# A nanobody against Sulfurimonas cytochrome c

The target is cytochrome c from Sulfurimonas, possibly a single domain of it: MKKIILISVLLTISSSAYAKKIHYFSGQKEYLQQCRVCHGGSSVFVVNYTMKQWEDFMVNNGKDIGLRHINSNQYKAIQAEKKLKPYFETERYQKRLPYMNVFLKRFAKDSTNSPLKK

The starting nanobody, numbered sequentially rather than by an antibody scheme: EVQLVESGGGLVQPGGSLRLSCAASGVTSDYYTMGWFRQAPGKGREFVATHNKPGSLGRTNYADSVKGRFTISRDNAGNSVYLQMNSLRAEDTAVYYCLFVYYRSPNDLREKSYWGQGTQVTVSS

This is the structural model for those sequences.
């Protein structure tokens, strides 16, 4: 006869740490999908800036940096060729920016997780 | 497998110039970024410049400390990148590493990174 003895369930996962890990994976994916075509690989461009510089670029929920992209000649050329709605004018950009910001700061040159330190 | 060969390092006086070259072989994709990083004695590795090869709209990026003095370029036919370094300063003394990052297609979220062996640049009177 098999008996199931009730043993305390061990829950060791911090919800905050787990959520932050998911956020940077989502942010990295967004960078690769939306930014890499112009800026290059995730471990190459992002490391040029500090965590503070990334935070400063993204003030005002990324609206200033978004307008700089929309008004750039390179972005306009890509949009004209592909006839696509500008990413930086989409709701996706606004929704995904918090995840991207977590990723960008993680890969920043002064982050303990920076590719430069590996 | 991708291999990177750096060349062009050496000893130069302040204000002088050097041109670094990085040749990539074994490349199987047109979707890549090539660039230069450097490491000075006792310091961490630092970004210098990159050249991204997406379509016809190549893009360059520079560290603030080298803007206006350094120029990254690539050849049209090959997988080589060059770093023209002008107005060199003592603080530019470092081992310079070529970095190559590629992916198979615009939709492939996987990337592969390769580092060269490094070439020494020494700026000293």
């Amino acid at each position: 006869m098999k008996k199931i003895i009730l043993i305390s369930v061990l829950l060791t996962i911090s919800s905050s740490a787990y959520a932050k890990k998911i956020h940077y994976f989502s942010g990295q994916k967004e960078y690769l999908q939306q930014c890499r075509v112009c800026h290059g690989g995730s471990s190459v461009f992002v490391v040029n800036y500090t965590m503070k510089q990334w935070e400063d670029f993204m003030v005002n929920n990324g609206k200033d940096i978004g307008l700089r992209h929309i008004n750039s000649n390179q972005y306009k050329a890509i949009q004209a060729e592909k006839k696509l709605k500008p990413y930086f004018e989409t709701e996706r950009y606004q929704k995904r920016l918090p995840y991207m910001n977590v990723f960008l700061k993680r890969f920043a040159k002064d982050s303990t997780n920076s590719p430069l330190k590996k | 497998e991708v291999q990177l060969v750096e060349s062009g390092g050496g000893l130069v006086q302040p204000g002088g110039s050097l041109r670094l070259s990085c040749a990539a072989s074994g490349v199987t994709s047109d979707y890549y970024t090539m660039g230069w990083f450097r490491q000075a004695p006792g310091k961490g590795r630092e970004f210098v410049a990159t050249h991204n090869k997406p379509g016809s709209l190549g893009r360059t990026n520079y560290a603030d400390s080298v803007k206006g003095r350094f120029t990254i370029s690539r050849d049209n036919a090959g997988n080589s990148v060059y770093l023209q370094m002008n107005s060199l300063r003592a603080e530019d003394t470092a081992v310079y590493y070529c970095l190559f990052v590629y992916y198979r297609s615009p939709n492939d979220l996987r990337e592969k990174s390769y580092w060269g062996q490094g070439t020494q640049v020494t700026v000293s009177s």

All structures and binding changes here are computed predictions, not experimental observations.

## The Val44 patch and the CDR2 edge

Predicted binding after L99I is stronger. Binder position 99, in CDR3, rests against the target's Val44 both as leucine and as isoleucine. The contacts do not explain the gain, though moving the side chain's branch nearer the backbone may give a snugger hydrophobic fit. This mutant becomes the parent, the design on which further mutations are made.

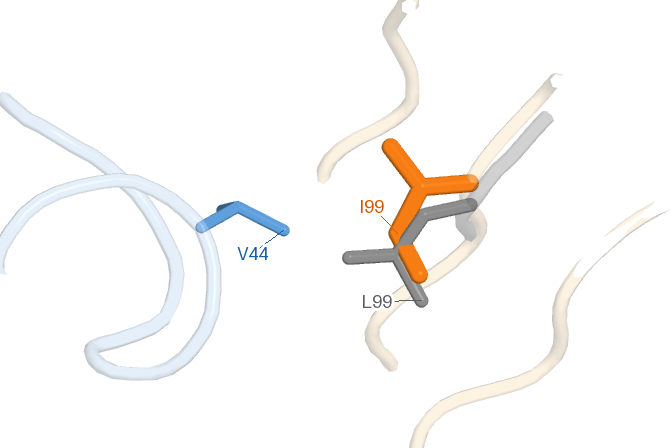
L99I beside the target's Val44, with the old side chain gray, the new one orange and target residues blue. Throughout, dashed lines are the polar contacts of just the one model drawn; a bond that most other predictions lack is treated as absent in the text.

N52K, compared with the parent, is predicted to reduce affinity. In CDR2, Asn52 hydrogen-bonds to the target backbone at Arg36 and Val37 and lies against Gly40. Lysine keeps only the Val37 interaction, and the binder's Thr33 loses its bond to the backbone of target Gly41. A long, charged side chain seems poorly suited to backbone this close, so Asn52 stays.

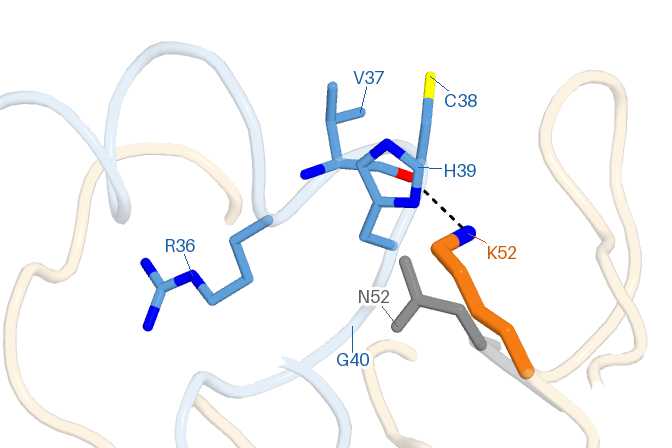
N52K with the target stretch from Arg36 to Gly40.

Next comes L57Q, and the predicted call is essentially unchanged binding. Leu57, also in CDR2, touches the target's Val37 and Ile78, whereas glutamine only grazes Gln74. Those hydrophobic contacts apparently contribute little. The parent keeps leucine.

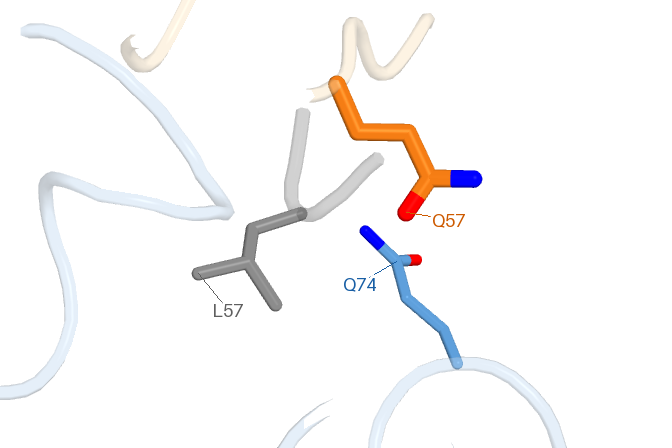
L57Q near target Gln74, with the old binder overlaid on the new pose.

## Around Arg36

According to the prediction, Y103E makes the binder worse at holding the target. Tyr103 in CDR3 leans on the target's Arg36. Glutamate also touches it, reaches Gly40 and bonds to the Gly41 backbone, but forms no salt bridge. The pose shifts, and amid gains elsewhere the binder loses Thr33's bond to Gly41, Val101's contact with Val44 and Asp108's bond to Arg36. Placing an acid near an arginine does not guarantee a useful pairing, and the mutation is dropped.

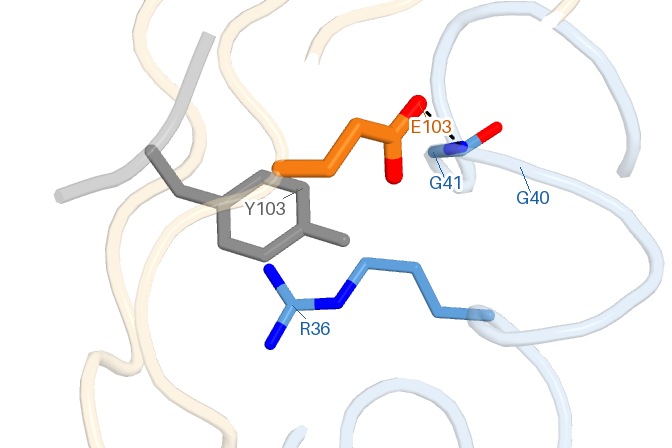
Y103E with target Arg36, Gly40 and Gly41.

With P54E, predicted binding is stronger. Pro54 in CDR2 has no lasting contact in the parent, while glutamate lies against the target's Arg36 and Val37 and forms a salt bridge with the arginine. In the binder's CDR3, Tyr103 gains a bond to the Gly41 backbone, and Glu111 gives up its own Arg36 salt bridge while settling against Ser42. The benefit plausibly comes from putting an idle position to work, perhaps helped by this rearrangement. Glu54 joins Ile99 in the parent.

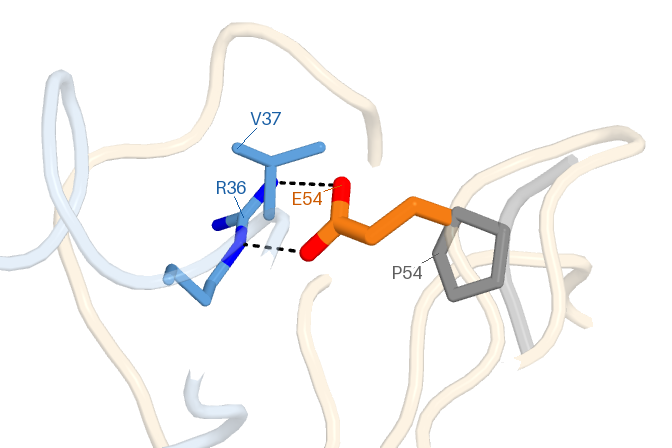
P54E with target Arg36 and Val37.

## The Gly41 to Ser43 loop

Relative to the new parent, E111N is predicted to reduce affinity sharply. The binder's Glu111, in CDR3, sits against target Gly41 and Ser42 and hydrogen-bonds to both backbone and side chain at Ser42 and Ser43. Shorter, neutral asparagine merely brushes the serines, and binder Tyr103 loses its Gly41 bond too. A carboxylate is a strong acceptor for backbone NH and hydroxyl groups, which probably explains why it suits this loop. The mutant is set aside.

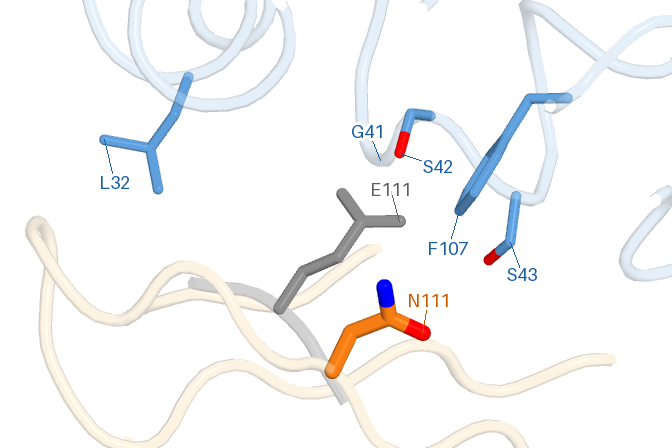
E111N with target Leu32, Gly41, Ser42, Ser43 and Phe107.

For E111D, the call is little change in predicted binding. Aspartate keeps the hydrogen bonds to the target's Ser42 and, although it lets go of Ser43, bonds to Gln28 and touches Leu32. Elsewhere, binder Arg59 gains a bond to Gln74 while Tyr103 leaves Gly41. Aspartate and asparagine are nearly the same size, so the contrast suggests that charge matters more than reach here. With no gain, Glu111 remains.

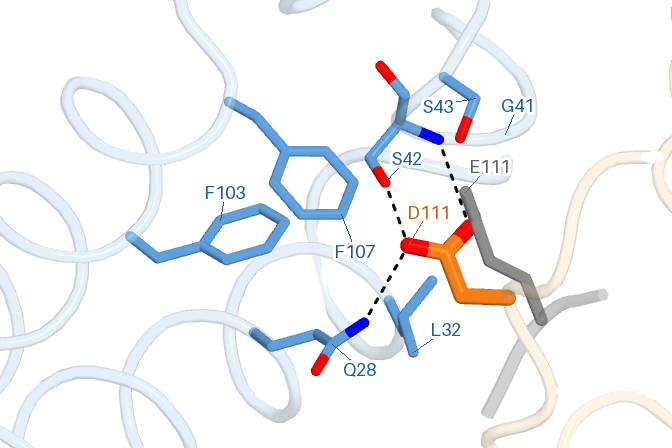
E111D among target residues including Gln28, Leu32, Ser42 and Ser43.

## CDR2 and CDR3 along the target's helical face

P106S leaves the binder no better or worse at holding the target, by the prediction. Pro106 in CDR3 is only just in reach of the target's Arg36, and serine bonds to that residue through its own backbone. Binder Val101 and Leu109 also pick up contacts with Ser43 and Gln28, respectively. The additions bring no net benefit, perhaps because the loop loses proline's rigidity, and the parent is unchanged.

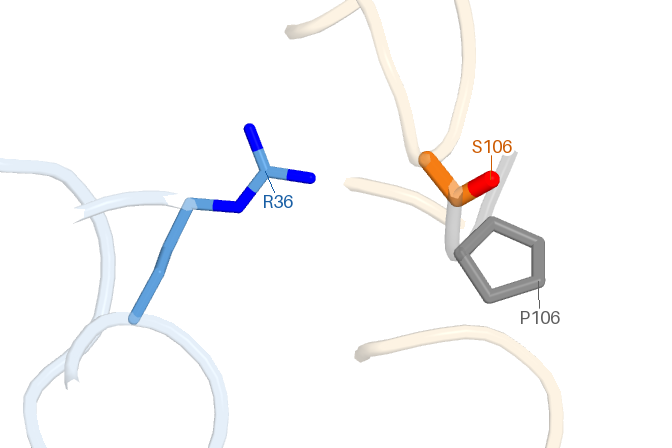
P106S beside target Arg36.

Binding after N52P is predicted to be weaker. Proline has no hydrogen-bond donor, and it loses Asn52's hold on the target's Arg36, Val37 and Gly40. The binder's Glu54 also loses its salt bridge, and Thr33 its Gly41 bond. New contacts from binder Leu57 and Arg59 apparently cannot compensate, so asparagine is retained.

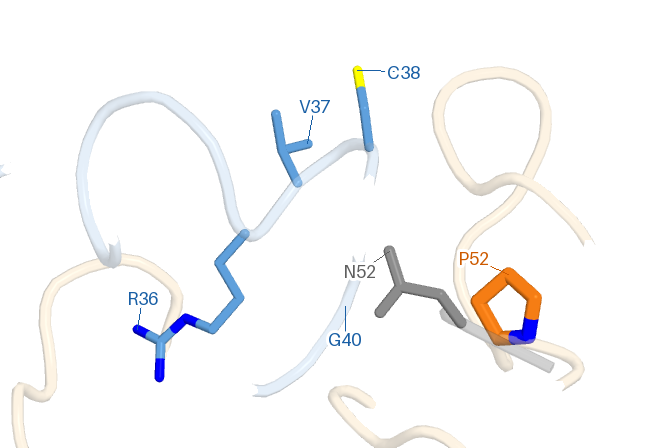
N52P with target Arg36, Val37, Cys38 and Gly40.

Y103N is expected to bind far more weakly than the parent. Asparagine still touches the target's Arg36 and bonds to the Gly41 backbone, but no longer lies against that glycine, and binder Glu54 slips off Val37. These modest changes do not fully explain so large a drop. Together with Y103E, the result suggests that tyrosine's broad aromatic ring supplies something a smaller polar group cannot. Tyr103 stays.

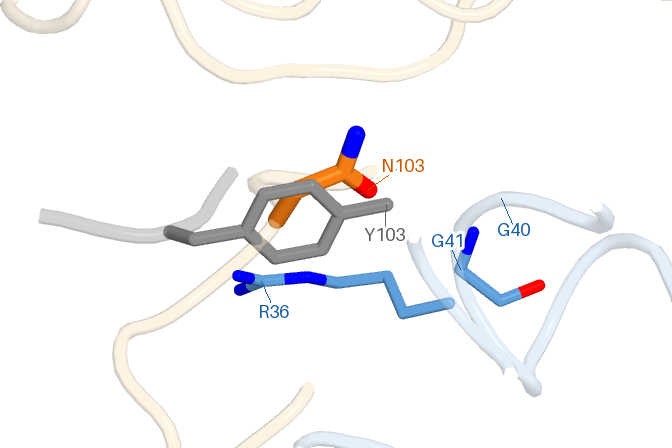
Y103N with target Arg36, Gly40 and Gly41.

Turning to L57H, the predicted verdict is about the same binding. In the current parent, Leu57 touches the target's Glu81, and histidine finds no regular partner. Leucine's neighbors vary from one model to another, as might be expected of a loosely engaged position at the rim. The mutation is not carried forward.

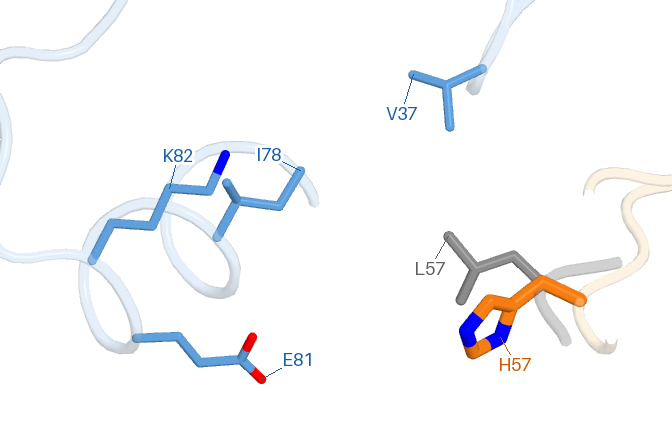
L57H with target Val37, Ile78, Glu81 and Lys82.

The model has L109P making the binder better at holding the target. Leu109 in CDR3 lies along the target helix at Lys29, Leu32 and Gln33, while proline sits against Gln28, Lys29 and Leu32. Binder Tyr103 trades Gly41 for Leu32, and Val101 reaches Ser43. Proline offers a compact nonpolar surface and restricts the backbone, so it may hold the loop in a shape that fits the helix. This mutant is the new parent.

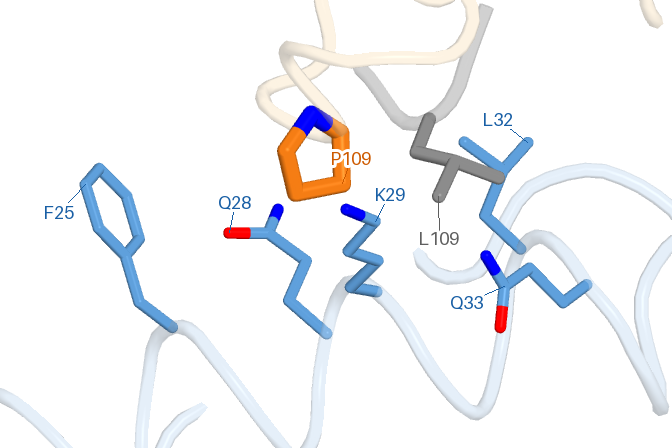
L109P with target Phe25, Gln28, Lys29, Leu32 and Gln33.

Predicted binding after P109S is weaker. Serine stays near the target's Gln28 and Leu32 but loses Lys29, and binder Tyr103 comes away from Leu32. The backbones of binder Pro106 and Asp108 gain bonds to Arg36, without rescuing the result. Smallness alone therefore seems insufficient, and proline's nonpolar ring or its stiffness is the likelier asset. Pro109 is kept.

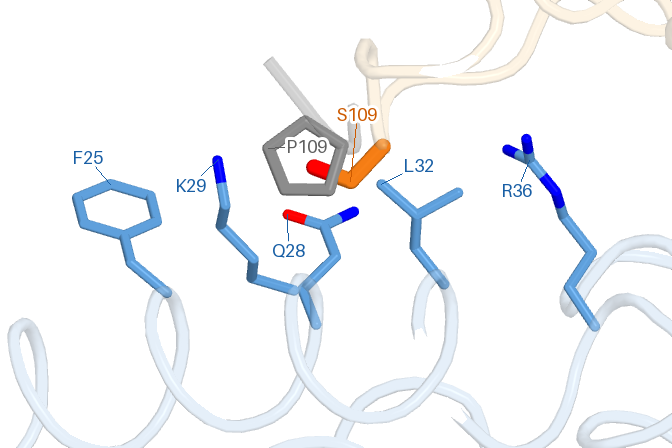
P109S with target Phe25, Gln28, Lys29, Leu32 and Arg36.

## The surface from Val37 to Val44

Against the parent, N52L is predicted to lower affinity. Leucine is close to asparagine in shape and touches the target's Val37, Cys38 and Gly40, but it cannot make the backbone hydrogen bonds to Arg36 and Val37. Covering polar backbone without offering it a partner probably costs more than the added contact returns, even with a new bond from binder Arg59 to Val37. The mutant is discarded.

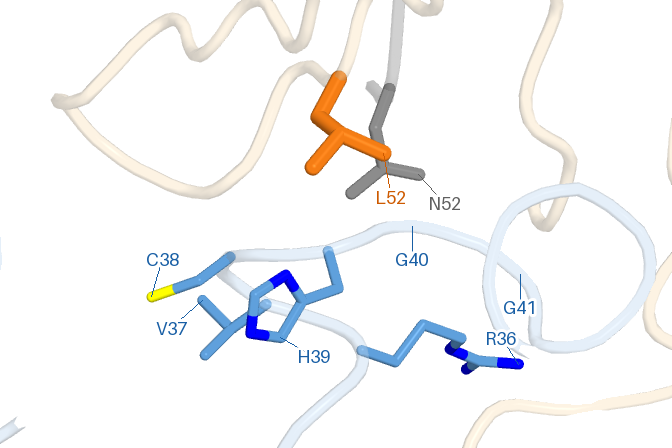
N52L with the target stretch from Arg36 to Gly41.

Next is I99F, for which the predicted call is reduced binding. Phenylalanine meets the target's Val44 just as isoleucine does. Around it, binder Val101 and Trp115 gain contact with that valine while Thr50 loses it. The larger ring may unsettle an already close fit, which suggests that shape matters beyond hydrophobicity. The parent keeps Ile99.

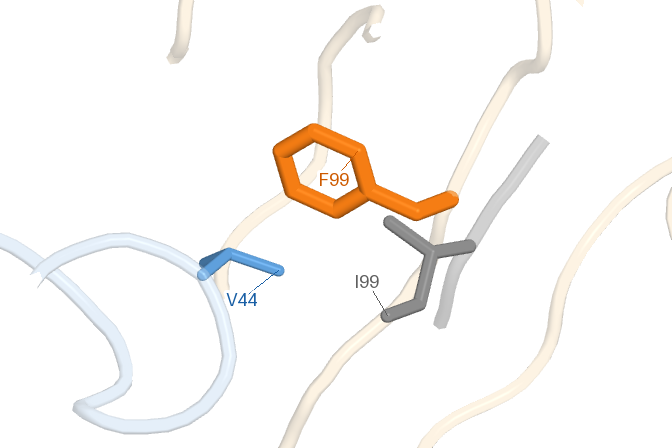
I99F beside target Val44.

According to the prediction, N52Y makes the binder much worse at holding the target. Tyrosine preserves the backbone bonds to target Arg36 and Val37 and touches Val37, Cys38 and Gly40. Elsewhere, however, binder Asn61 loses its bond to the Cys38 backbone, Val101 leaves Ser43 and Tyr103 leaves Leu32. The bulky ring may prop the surfaces apart. Position 52 appears to need compactness as well as hydrogen bonding, and asparagine remains.

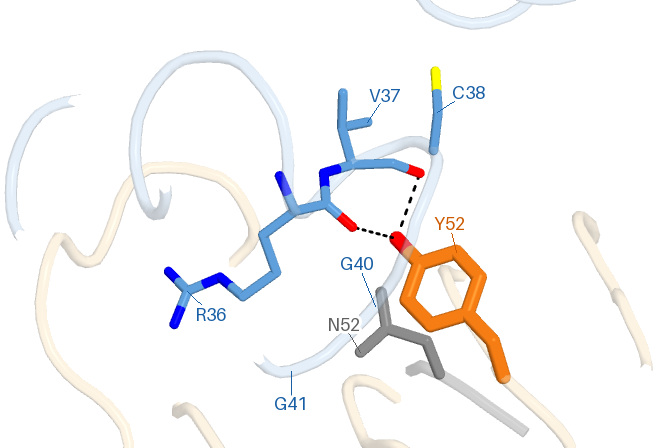
N52Y with target Arg36, Val37, Cys38, Gly40 and Gly41.

## Position 102 in CDR3

After Y102R, predicted binding is about the same. Neither the binder's Tyr102 nor the arginine replacing it makes sustained contact with the target. Neighboring Tyr103 swaps target Leu32 for contact and a backbone bond at Gly41, apparently an even exchange. The parent stands.

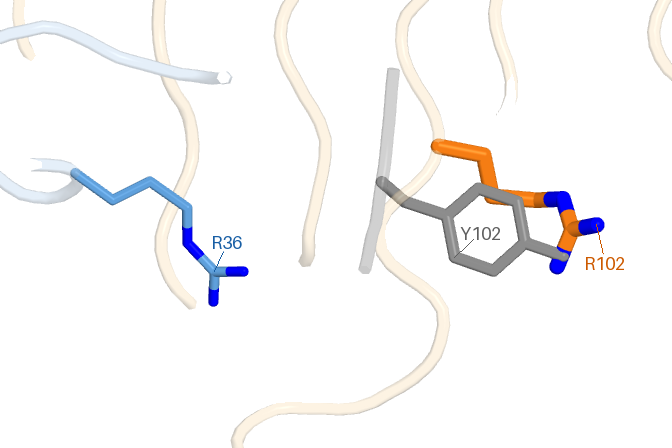
Y102R with target Arg36.

Y102D, compared with the parent, is predicted to preserve affinity. Aspartate also stays clear of the target. Binder Tyr103 again moves from Leu32 to Gly41, and the backbone of Pro106 gains a bond to Arg36. Since opposite charges fare alike, this side chain probably matters little to the interface, and tyrosine is left in place.

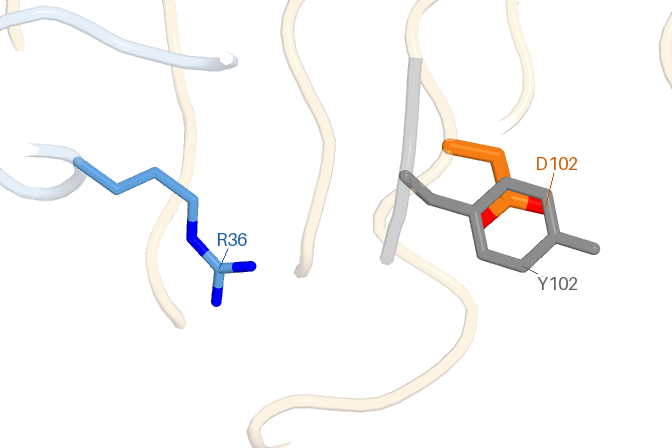
Y102D with target Arg36.

## What this target wants

The best design carries P54E/L99I/L109P. It is predicted to bind far better than the starting nanobody, and its interface is modelled with confidence.

Its sequence is: EVQLVESGGGLVQPGGSLRLSCAASGVTSDYYTMGWFRQAPGKGREFVATHNKEGSLGRTNYADSVKGRFTISRDNAGNSVYLQMNSLRAEDTAVYYCIFVYYRSPNDPREKSYWGQGTQVTVSS

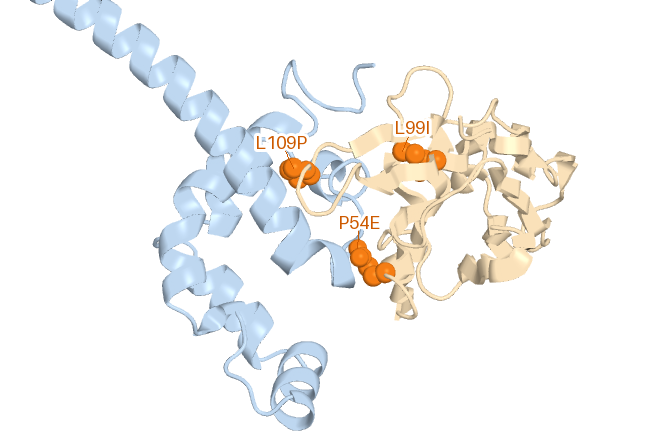
The whole final complex, with the target pale blue, the binder pale orange and the side chains changed by P54E/L99I/L109P as orange spheres.

The predictions favor close-fitting polar groups along the target's exposed backbone. Binder position 52 is best as asparagine, small and able to bond to Arg36 and Val37. Position 111 wants an acid, glutamate or aspartate, facing the Ser42 loop. Glutamate is also favored over proline at 54, although the final model shows it only against Val37, so its Arg36 salt bridge may not be essential.

Nonpolar contacts call for particular shapes: isoleucine at binder position 99 against target Val44, tyrosine at 103 against Leu32 and Arg36, and proline at 109 against Gln28, Lys29 and Leu32. The binder's Thr33, Phe37 and Thr50 also surround Val44, and Phe47, Arg59, Asn61, Val101 and Trp115 extend the interface, but no mutant tests their importance.

Binder positions 57, 102 and 106 tolerate the substitutions tried without benefiting from them. The predictions argue against a long, bulky or nonpolar residue at 52, an aromatic ring at 99, a smaller polar residue at 103, serine at 109 and, especially, trading the acid at 111 for a neutral amide.